The target is a nuclear transport factor 2 family protein from Streptomycetaceae: MTTATADAGLYGEIQAFYAHHMRLVDDGHIDAWGETFTHDATISNNANPRPAHGRDAIVAVIRRAHAELAARGVQHRHWMGMTTVEPIDEHTVRATSYALLMAVGKDRAPQIDRSTACVDEIVRTEGRWQIRDRRVRHDALPA

The starting design is a 65-residue minibinder: MSEWEERFEVLVEKAKKGEMSPFYDALELYYVALKSKKLRKPVVELLRKQGFEELAEVVKKLDEQ

In silico complex, binder last:
């Protein structure tokens, strides 16, 4: 069934994708996390509106950041929710979510480091979902 | 002076002051190298000096295209 909004099946697929996607980066599987992006993916945010271009650059930056956190004993947890899914075409959805970045350090008090709203363009190719474009609005920064 | 040379100079000054962001400024350097072939070697040198070895290799791959 095709509608202006996602049916339950499509919504479930996107939720499963996000659970997989965020666990990969939080658990340090950075190459596998990179595969959840298209090769030419872009990421931008309201602190730096120029998009990061391409999976390889995104992965390089995140691998270093993860290694630094791990060296300091910091565990990140990306909590993504309140998701809406809008089919754009047969192979593309726009997903809008809130995303919280929780950090737990050596003092063991969990902190919410970031509160964001995230808009993803996610494409399906040969039965798998990949992010083609991610736009992140950090709530602590100006519009 | 081009827009990209101007942006590169800002990032050089940040690096001299130890103020370079490991995410956003490093990705801005990559974007400068994507847009300006002239600046690729200077960007690689700065990235390596700042400890972004893997990203420096990604920039070097741009010259192979």
């Amino acid at each position: 069934m095709t509608t202006a909004t996602a049916d339950a099946g499509l919504y479930g697929e996107i939720q499963a994708f996000y659970a997989h996607h965020m666990r990969l980066v939080d658990d340090g599987h950075i190459d596998a996390w990179g595969e959840t992006f298209t090769h030419d993916a872009t990421i931008s945010n309201n602190a730096n509106p120029r998009p990061a271009h391409g999976r390889d650059a995104i992965v390089a930056v995140i691998r270093r950041a993860h290694a630094e956190l791990a060296a300091r004993g910091v565990q990140h947890r990306h909590w993504m929710g309140m998701t809406t899914v809008e089919p754009i075409d047969e192979h593309t959805v726009r997903a809008t979510s809130y995303a919280l970045l929780m950090a737990v350090g050596k003092d063991r008090a969990p902190q919410i480091d970031r509160s964001t709203a995230c808009v993803d363009e996610i494409v399906r190719t040969e039965g798998r979902w990949q992010i083609r474009d991610r736009r992140v609005r950090h709530d602590a920064l100006p519009a | 002076m081009s827009e990209w040379e101007e942006r590169f100079e800002v990032l050089v000054e940040k690096a001299k002051k130890g103020e370079m962001s490991p995410f956003y400024d490093a990705l801005e350097l990559y974007y400068v190298a994507l847009k300006s072939k002239k600046l690729r070697k200077p960007v690689v040198e700065l990235l390596r000096k700042q400890g972004f070895e893997e990203l420096a290799e990604v920039v070097k791959k741009l010259d192979e295209q």

The target's site includes a helix from Asp56 to Ala65, loop residues Asn48 and Arg50 to His53, and strand residues such as Ile43, Asn45 and His138. All structures and outcomes here are computed, and none is an experimental measurement.

Substitutions are always in the binder. Each variant is built from and compared with the reference, the best design so far, initially the starting design.

How does Phe23Met/Leu55Asn look for binding?

Result: Unremarkable, with predicted binding about unchanged. The binder adopts a different pose. Met23 keeps phenylalanine's contacts with target Val61 and Ile62, trading Ala65 for Ala52 and Ile58. Position 55 gives up target Ala57, Ala60 and Val61 for a hydrogen bond to the backbone of Ala47. Neither substitution is kept.

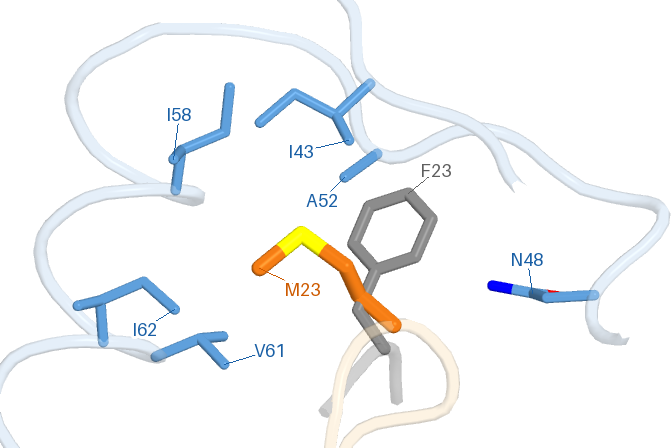
Phe23Met near target Ile58, Val61 and Ile62, with the old binder laid onto the new pose, the old side chain gray, the new one orange and target residues blue. Dashes in these pictures mark polar contacts in a single prediction; some don't hold up in repeat predictions, and the text doesn't count them.

Does Arg7Tyr reduce the binder's affinity for the target?

Result: Yes, predicted affinity decreases. Arg7 lies against target Arg50 despite their shared positive charge, and the tyrosine variant has no reliable pose. Removing the apparent repulsion does not help, and the contacts do not explain why.

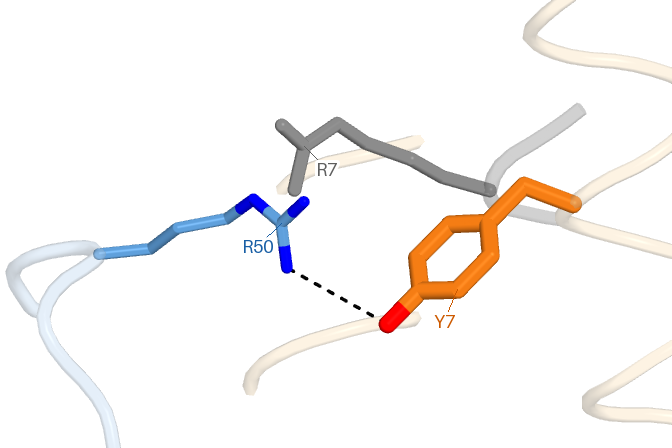
Arg7Tyr beside target Arg50.

Is complex formation favoured or disfavoured by Tyr30Ile?

Result: Strongly disfavoured in the prediction. Tyr30 rests against target His53 and Ala57, whereas the variant cannot be placed with confidence. A shorter, branched side chain may be a poor stand-in for a flat ring here.

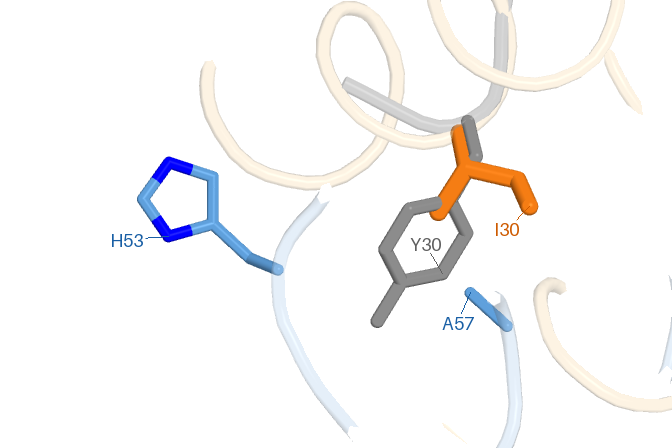
Tyr30Ile overlaid on the reference pose, with target His53 and Ala57.

Briefly: Phe23Arg/Leu27Ile and binding?

Result: Little predicted effect, so the reference stays. Arg23 leaves the target's hydrophobic Val61, Ile62 and Ala65 and sits near the like-charged Arg114. Ile27 retains target Ala52 and Val61 but loses Ala57. Binder Tyr24 loses several contacts, while binder Pro22, Tyr31 and Val58 gain others, perhaps compensating.

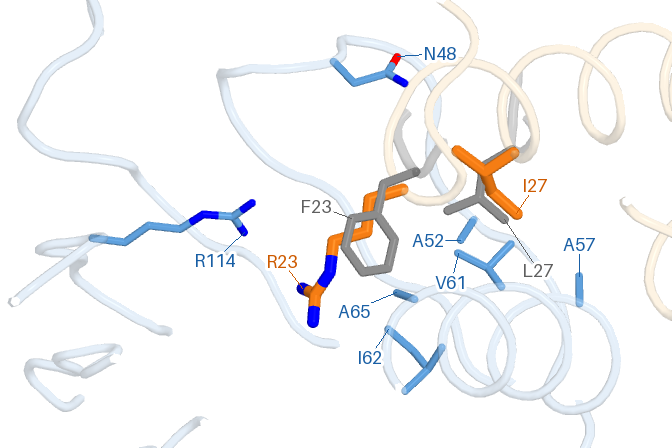
Phe23Arg/Leu27Ile among target Ala52, Ala57, Val61, Ile62 and Arg114.

How does Gly51Ala look for binding?

Result: Much the same, as modelled, and it is not adopted. Both residues hydrogen-bond to target Arg64 through the backbone, which needs no particular side chain. Binder Tyr24 loses touch with target Asn48 at no evident cost.

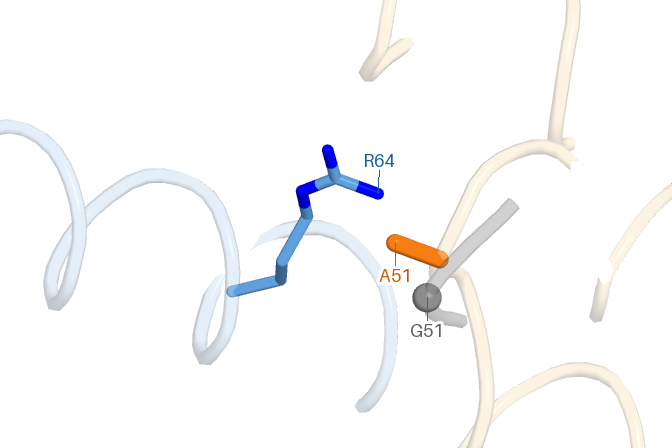
Gly51Ala beside target Arg64.

Does Leu34Phe reduce affinity?

Result: No, computed affinity seems steady. Phenylalanine meets target His53 as leucine does, and binder Val58 picks up target Ala57. The larger side chain appears to offer no advantage, and Leu34 stays.

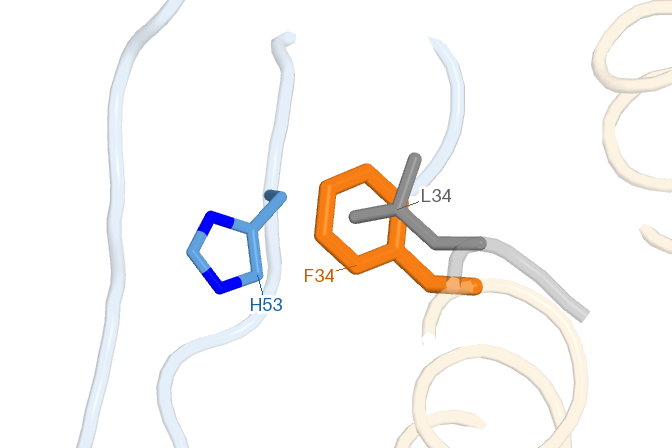
Leu34Phe beside target His53.

Is complex formation favoured or disfavoured by Tyr30Phe?

Result: Favoured in the prediction, and this becomes the reference. Phe30 keeps target Ala57 but no longer leans on His53, while binder Tyr24 settles against target His138. Given the isoleucine result, the ring seems useful, and dropping its polar hydroxyl may suit the nonpolar Ala57.

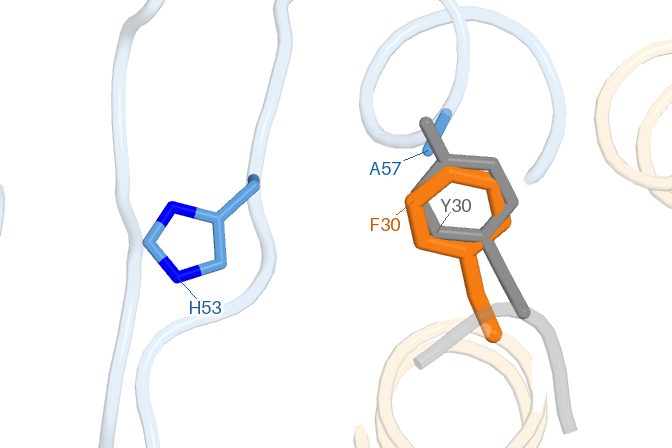
Tyr30Phe with target His53 and Ala57.

Briefly: Glu3Asp and binding?

Result: No appreciable predicted effect. Glu3 forms a salt bridge with target Arg50, which the shorter aspartate scarcely reaches. That bridge therefore looks dispensable in this design, although Glu3 is retained.

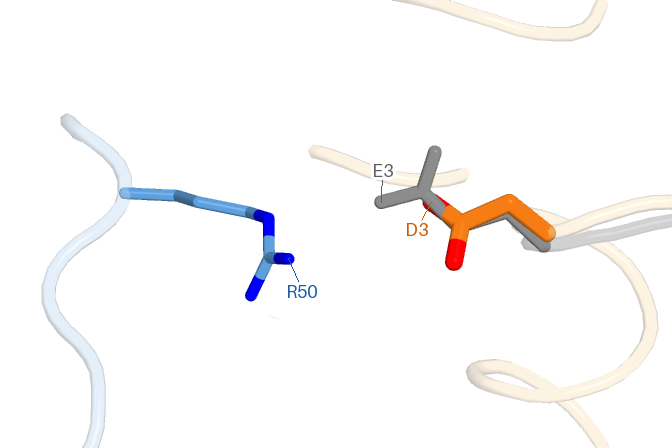
Glu3Asp near target Arg50.

How does Ala26Pro/Tyr31Glu look for binding?

Result: Promising: predicted binding improves, and both substitutions enter the reference. Pro26 presses against target Val61, which alanine only grazes. Glu31 keeps tyrosine's contact with target Arg50 but not His53, and binder Arg7 loses its packing against Arg50. Closer nonpolar contact or an acid near the arginine could help, but their contributions cannot be separated.

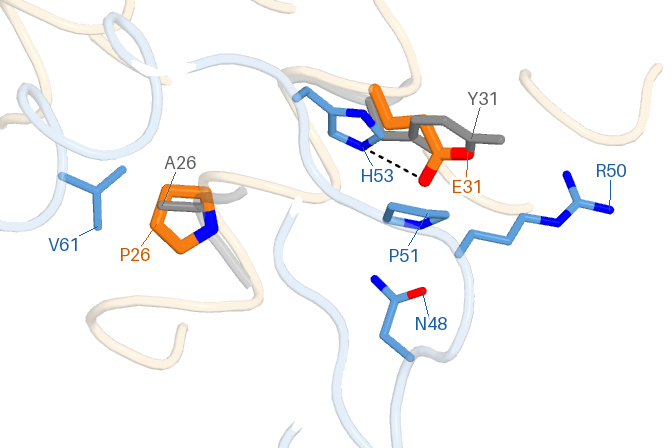
Ala26Pro/Tyr31Glu with target Arg50, His53 and Val61.

Does Pro22Val/Glu54Leu reduce affinity?

Result: Yes, predicted affinity falls sharply, and no dependable pose emerges. Pro22 only brushes target Val61, whereas Glu54 contacts target Ala60 and forms a salt bridge with Arg63. Leucine cannot supply that charge, a plausible cause, though losing proline's restraint on the binder loop may also matter.

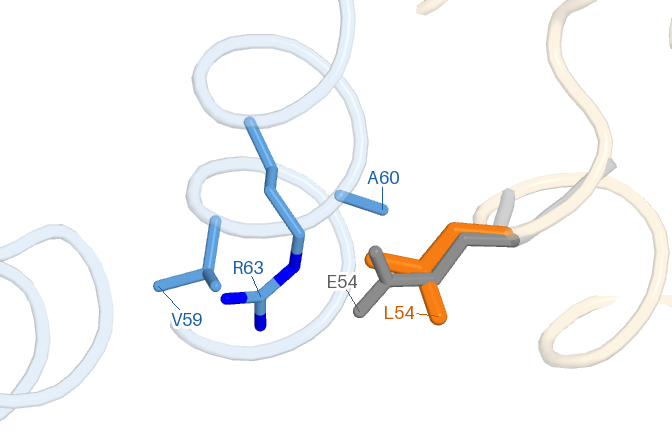
Glu54Leu overlaid on the reference pose, with target Ala60 and Arg63.

Is complex formation favoured or disfavoured by Glu3Asp/Arg7Ile?

Result: Heavily disfavoured in the prediction, with the binder's placement uncertain. In the reference, Glu3 pairs with target Arg50 and Arg7 lies close by. Since Glu3Asp alone is tolerated in an earlier reference and Arg7Tyr is not, suspicion falls on losing Arg7, though this variant does not isolate it.

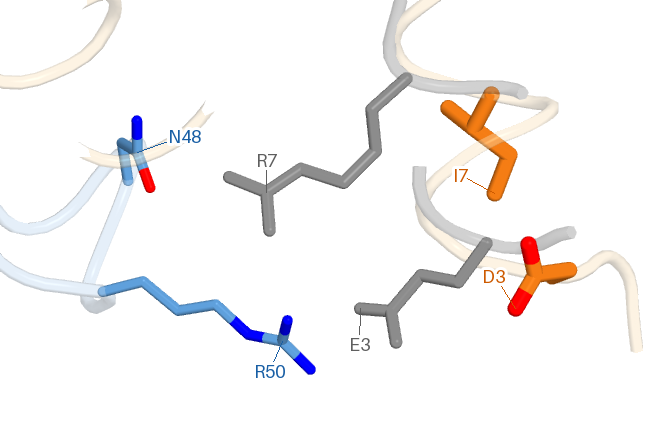
Glu3Asp/Arg7Ile overlaid on the reference pose, near target Asn48 and Arg50.

Briefly: Leu27Ile and binding?

Result: It greatly impairs predicted binding, leaving no credible pose. Leu27 nestles among target Ala52, Ala57 and Val61, and isoleucine, branching nearer the backbone, may fit differently. The same substitution is tolerated alongside Phe23Arg in the starting design, so its cost apparently depends on the surrounding residues.

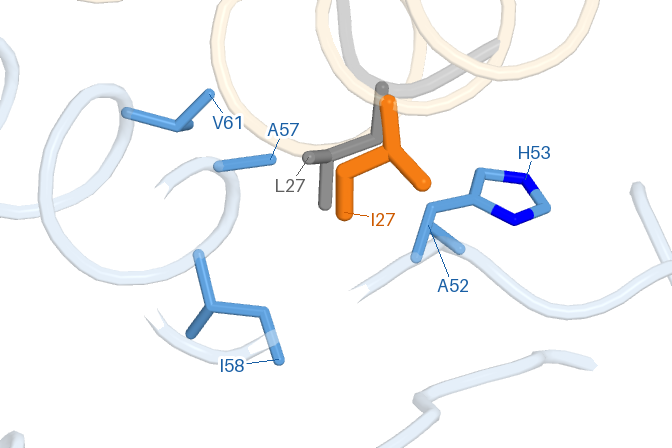
Leu27Ile overlaid on the reference pose, among target Ala52, Ala57 and Val61.

How does Phe30Leu/Leu55His look for binding?

Result: Very poor; modelled binding deteriorates steeply and the pose is unresolved. In this reference, Phe30 touches target His53 and Ala57, and Leu55 covers Ala57 and Ala60. Losing the ring echoes Tyr30Ile. Histidine may also sit badly on the alanines, although polar Asn55 is tolerated in another pose. Either substitution could be responsible.

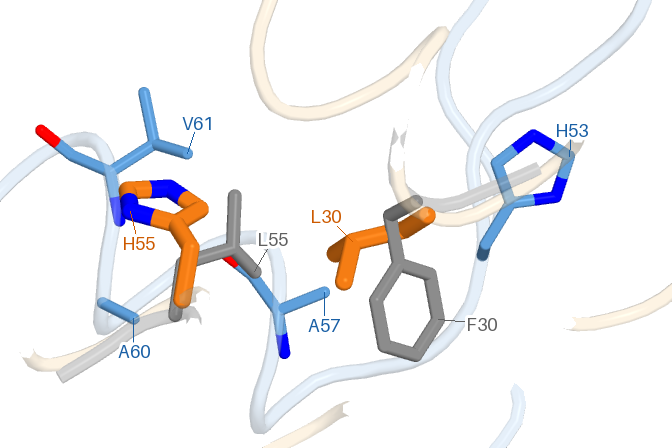
Phe30Leu/Leu55His overlaid on the reference pose, with target His53, Ala57 and Ala60.

Does Leu27Ala reduce affinity?

Result: Yes, computed affinity drops a long way, with no trustworthy pose. A lone methyl group probably cannot fill the space that leucine occupies among target Ala52, Ala57 and Val61.

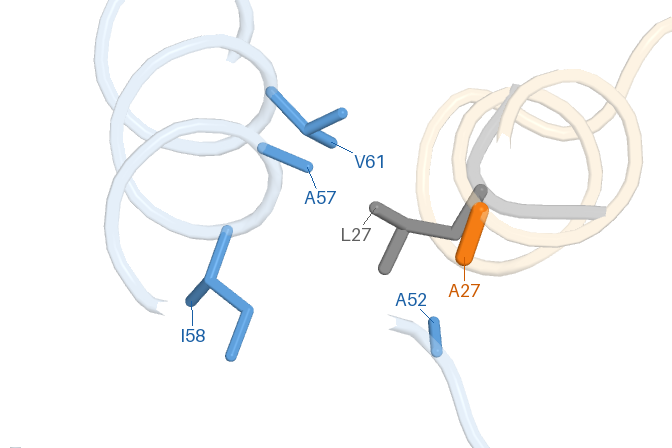
Leu27Ala overlaid on the reference pose, among target Ala52, Ala57 and Val61.

Is complex formation favoured or disfavoured by Leu27Ala/Phe30Tyr?

Result: Strongly disfavoured in the prediction, again without a settled pose. Both original residues contact target Ala57. Leu27Ala alone is enough for a large loss, and restoring the hydroxyl at position 30 does not rescue it.

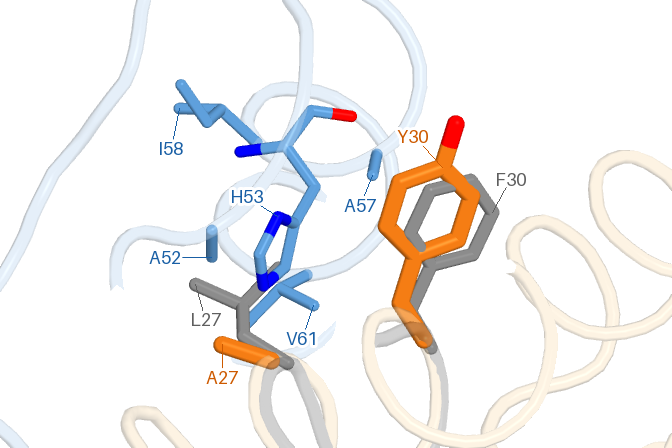
Leu27Ala/Phe30Tyr overlaid on the reference pose, with target Ala52, His53, Ala57 and Val61.

Briefly: Phe23Val and binding?

Result: It improves predicted binding and joins the reference. Phe23 touches target Ile43, Val61 and Ile62, while valine touches only Ile62. Binder Tyr24 exchanges target His138 for Ser44 and Asn48, and binder Arg7 regains its packing against target Arg50 as Glu31 loses its own. The smaller side chain may let its neighbours settle better.

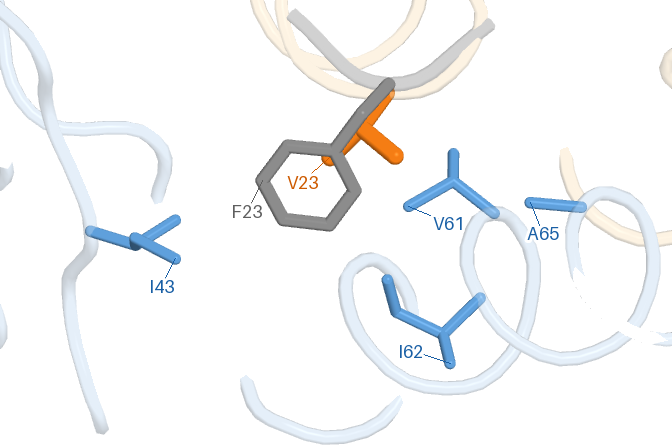
Phe23Val with target Ile43, Val61 and Ile62.

How does Leu34Met/Val58Ala look for binding?

Result: Very poor; predicted binding deteriorates markedly, and the complex is uncertain. In the reference, Leu34 lies against target His53 and Val58 against target Asp56. Position 34 accepts phenylalanine in the starting design, which hints that shrinking Val58 is the problem, but neither substitution is tested alone.

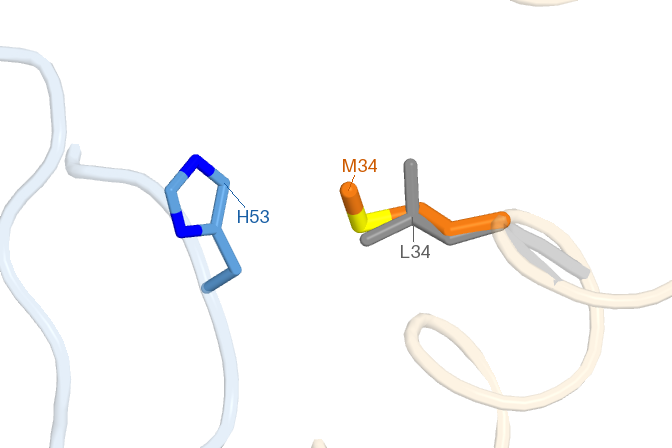
Leu34Met overlaid on the reference pose, beside target His53.

The best design carries Phe23Val/Ala26Pro/Tyr30Phe/Tyr31Glu, has a confidently modelled interface, and is predicted to bind far better than the start: MSEWEERFEVLVEKAKKGEMSPVYDPLELFEVALKSKKLRKPVVELLRKQGFEELAEVVKKLDEQ

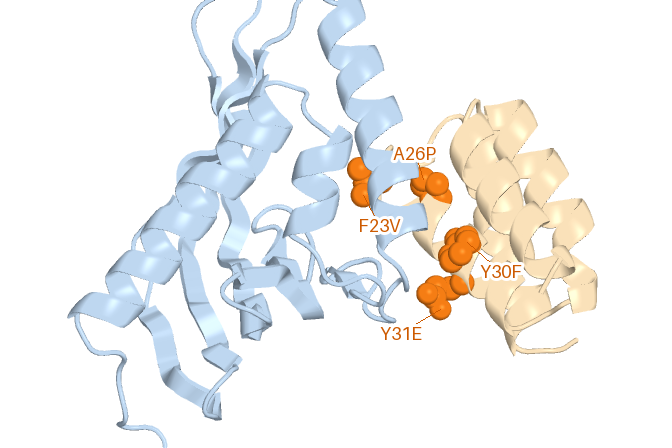
The whole final complex, with the target pale blue, the binder pale orange and the side chains that differ from the start as orange spheres.

What does this target want from a binder?

The predictions favour nonpolar cover for the target's Ala52, Ala57, Ala60, Val61 and Ile62. Leucine at binder position 27 and phenylalanine at 30 have the clearest support, with Pro26 and Leu55 alongside. Position 23 tolerates varied side chains, and compact valine improves on phenylalanine.

Around this patch, the final binder's Tyr24 lies along target Ile43 to Asn45, and its Asp25 and Glu28 hydrogen-bond to target Asn48. Binder Glu31, introduced together with Pro26, hydrogen-bonds to the backbone of target His53, whose side of the site also meets binder Leu34. Binder Glu54 pairs with target Arg63, and the backbone at binder positions 50 and 51 engages target Arg64. The predictions also favour keeping Arg7, despite its charge, beside target Arg50.

They argue against shrinking Leu27, using isoleucine there in the improved design, or replacing the ring at 30 with an aliphatic side chain. Pro22Val/Glu54Leu and Leu34Met/Val58Ala are also best avoided, though the evidence applies only to each pair as a whole.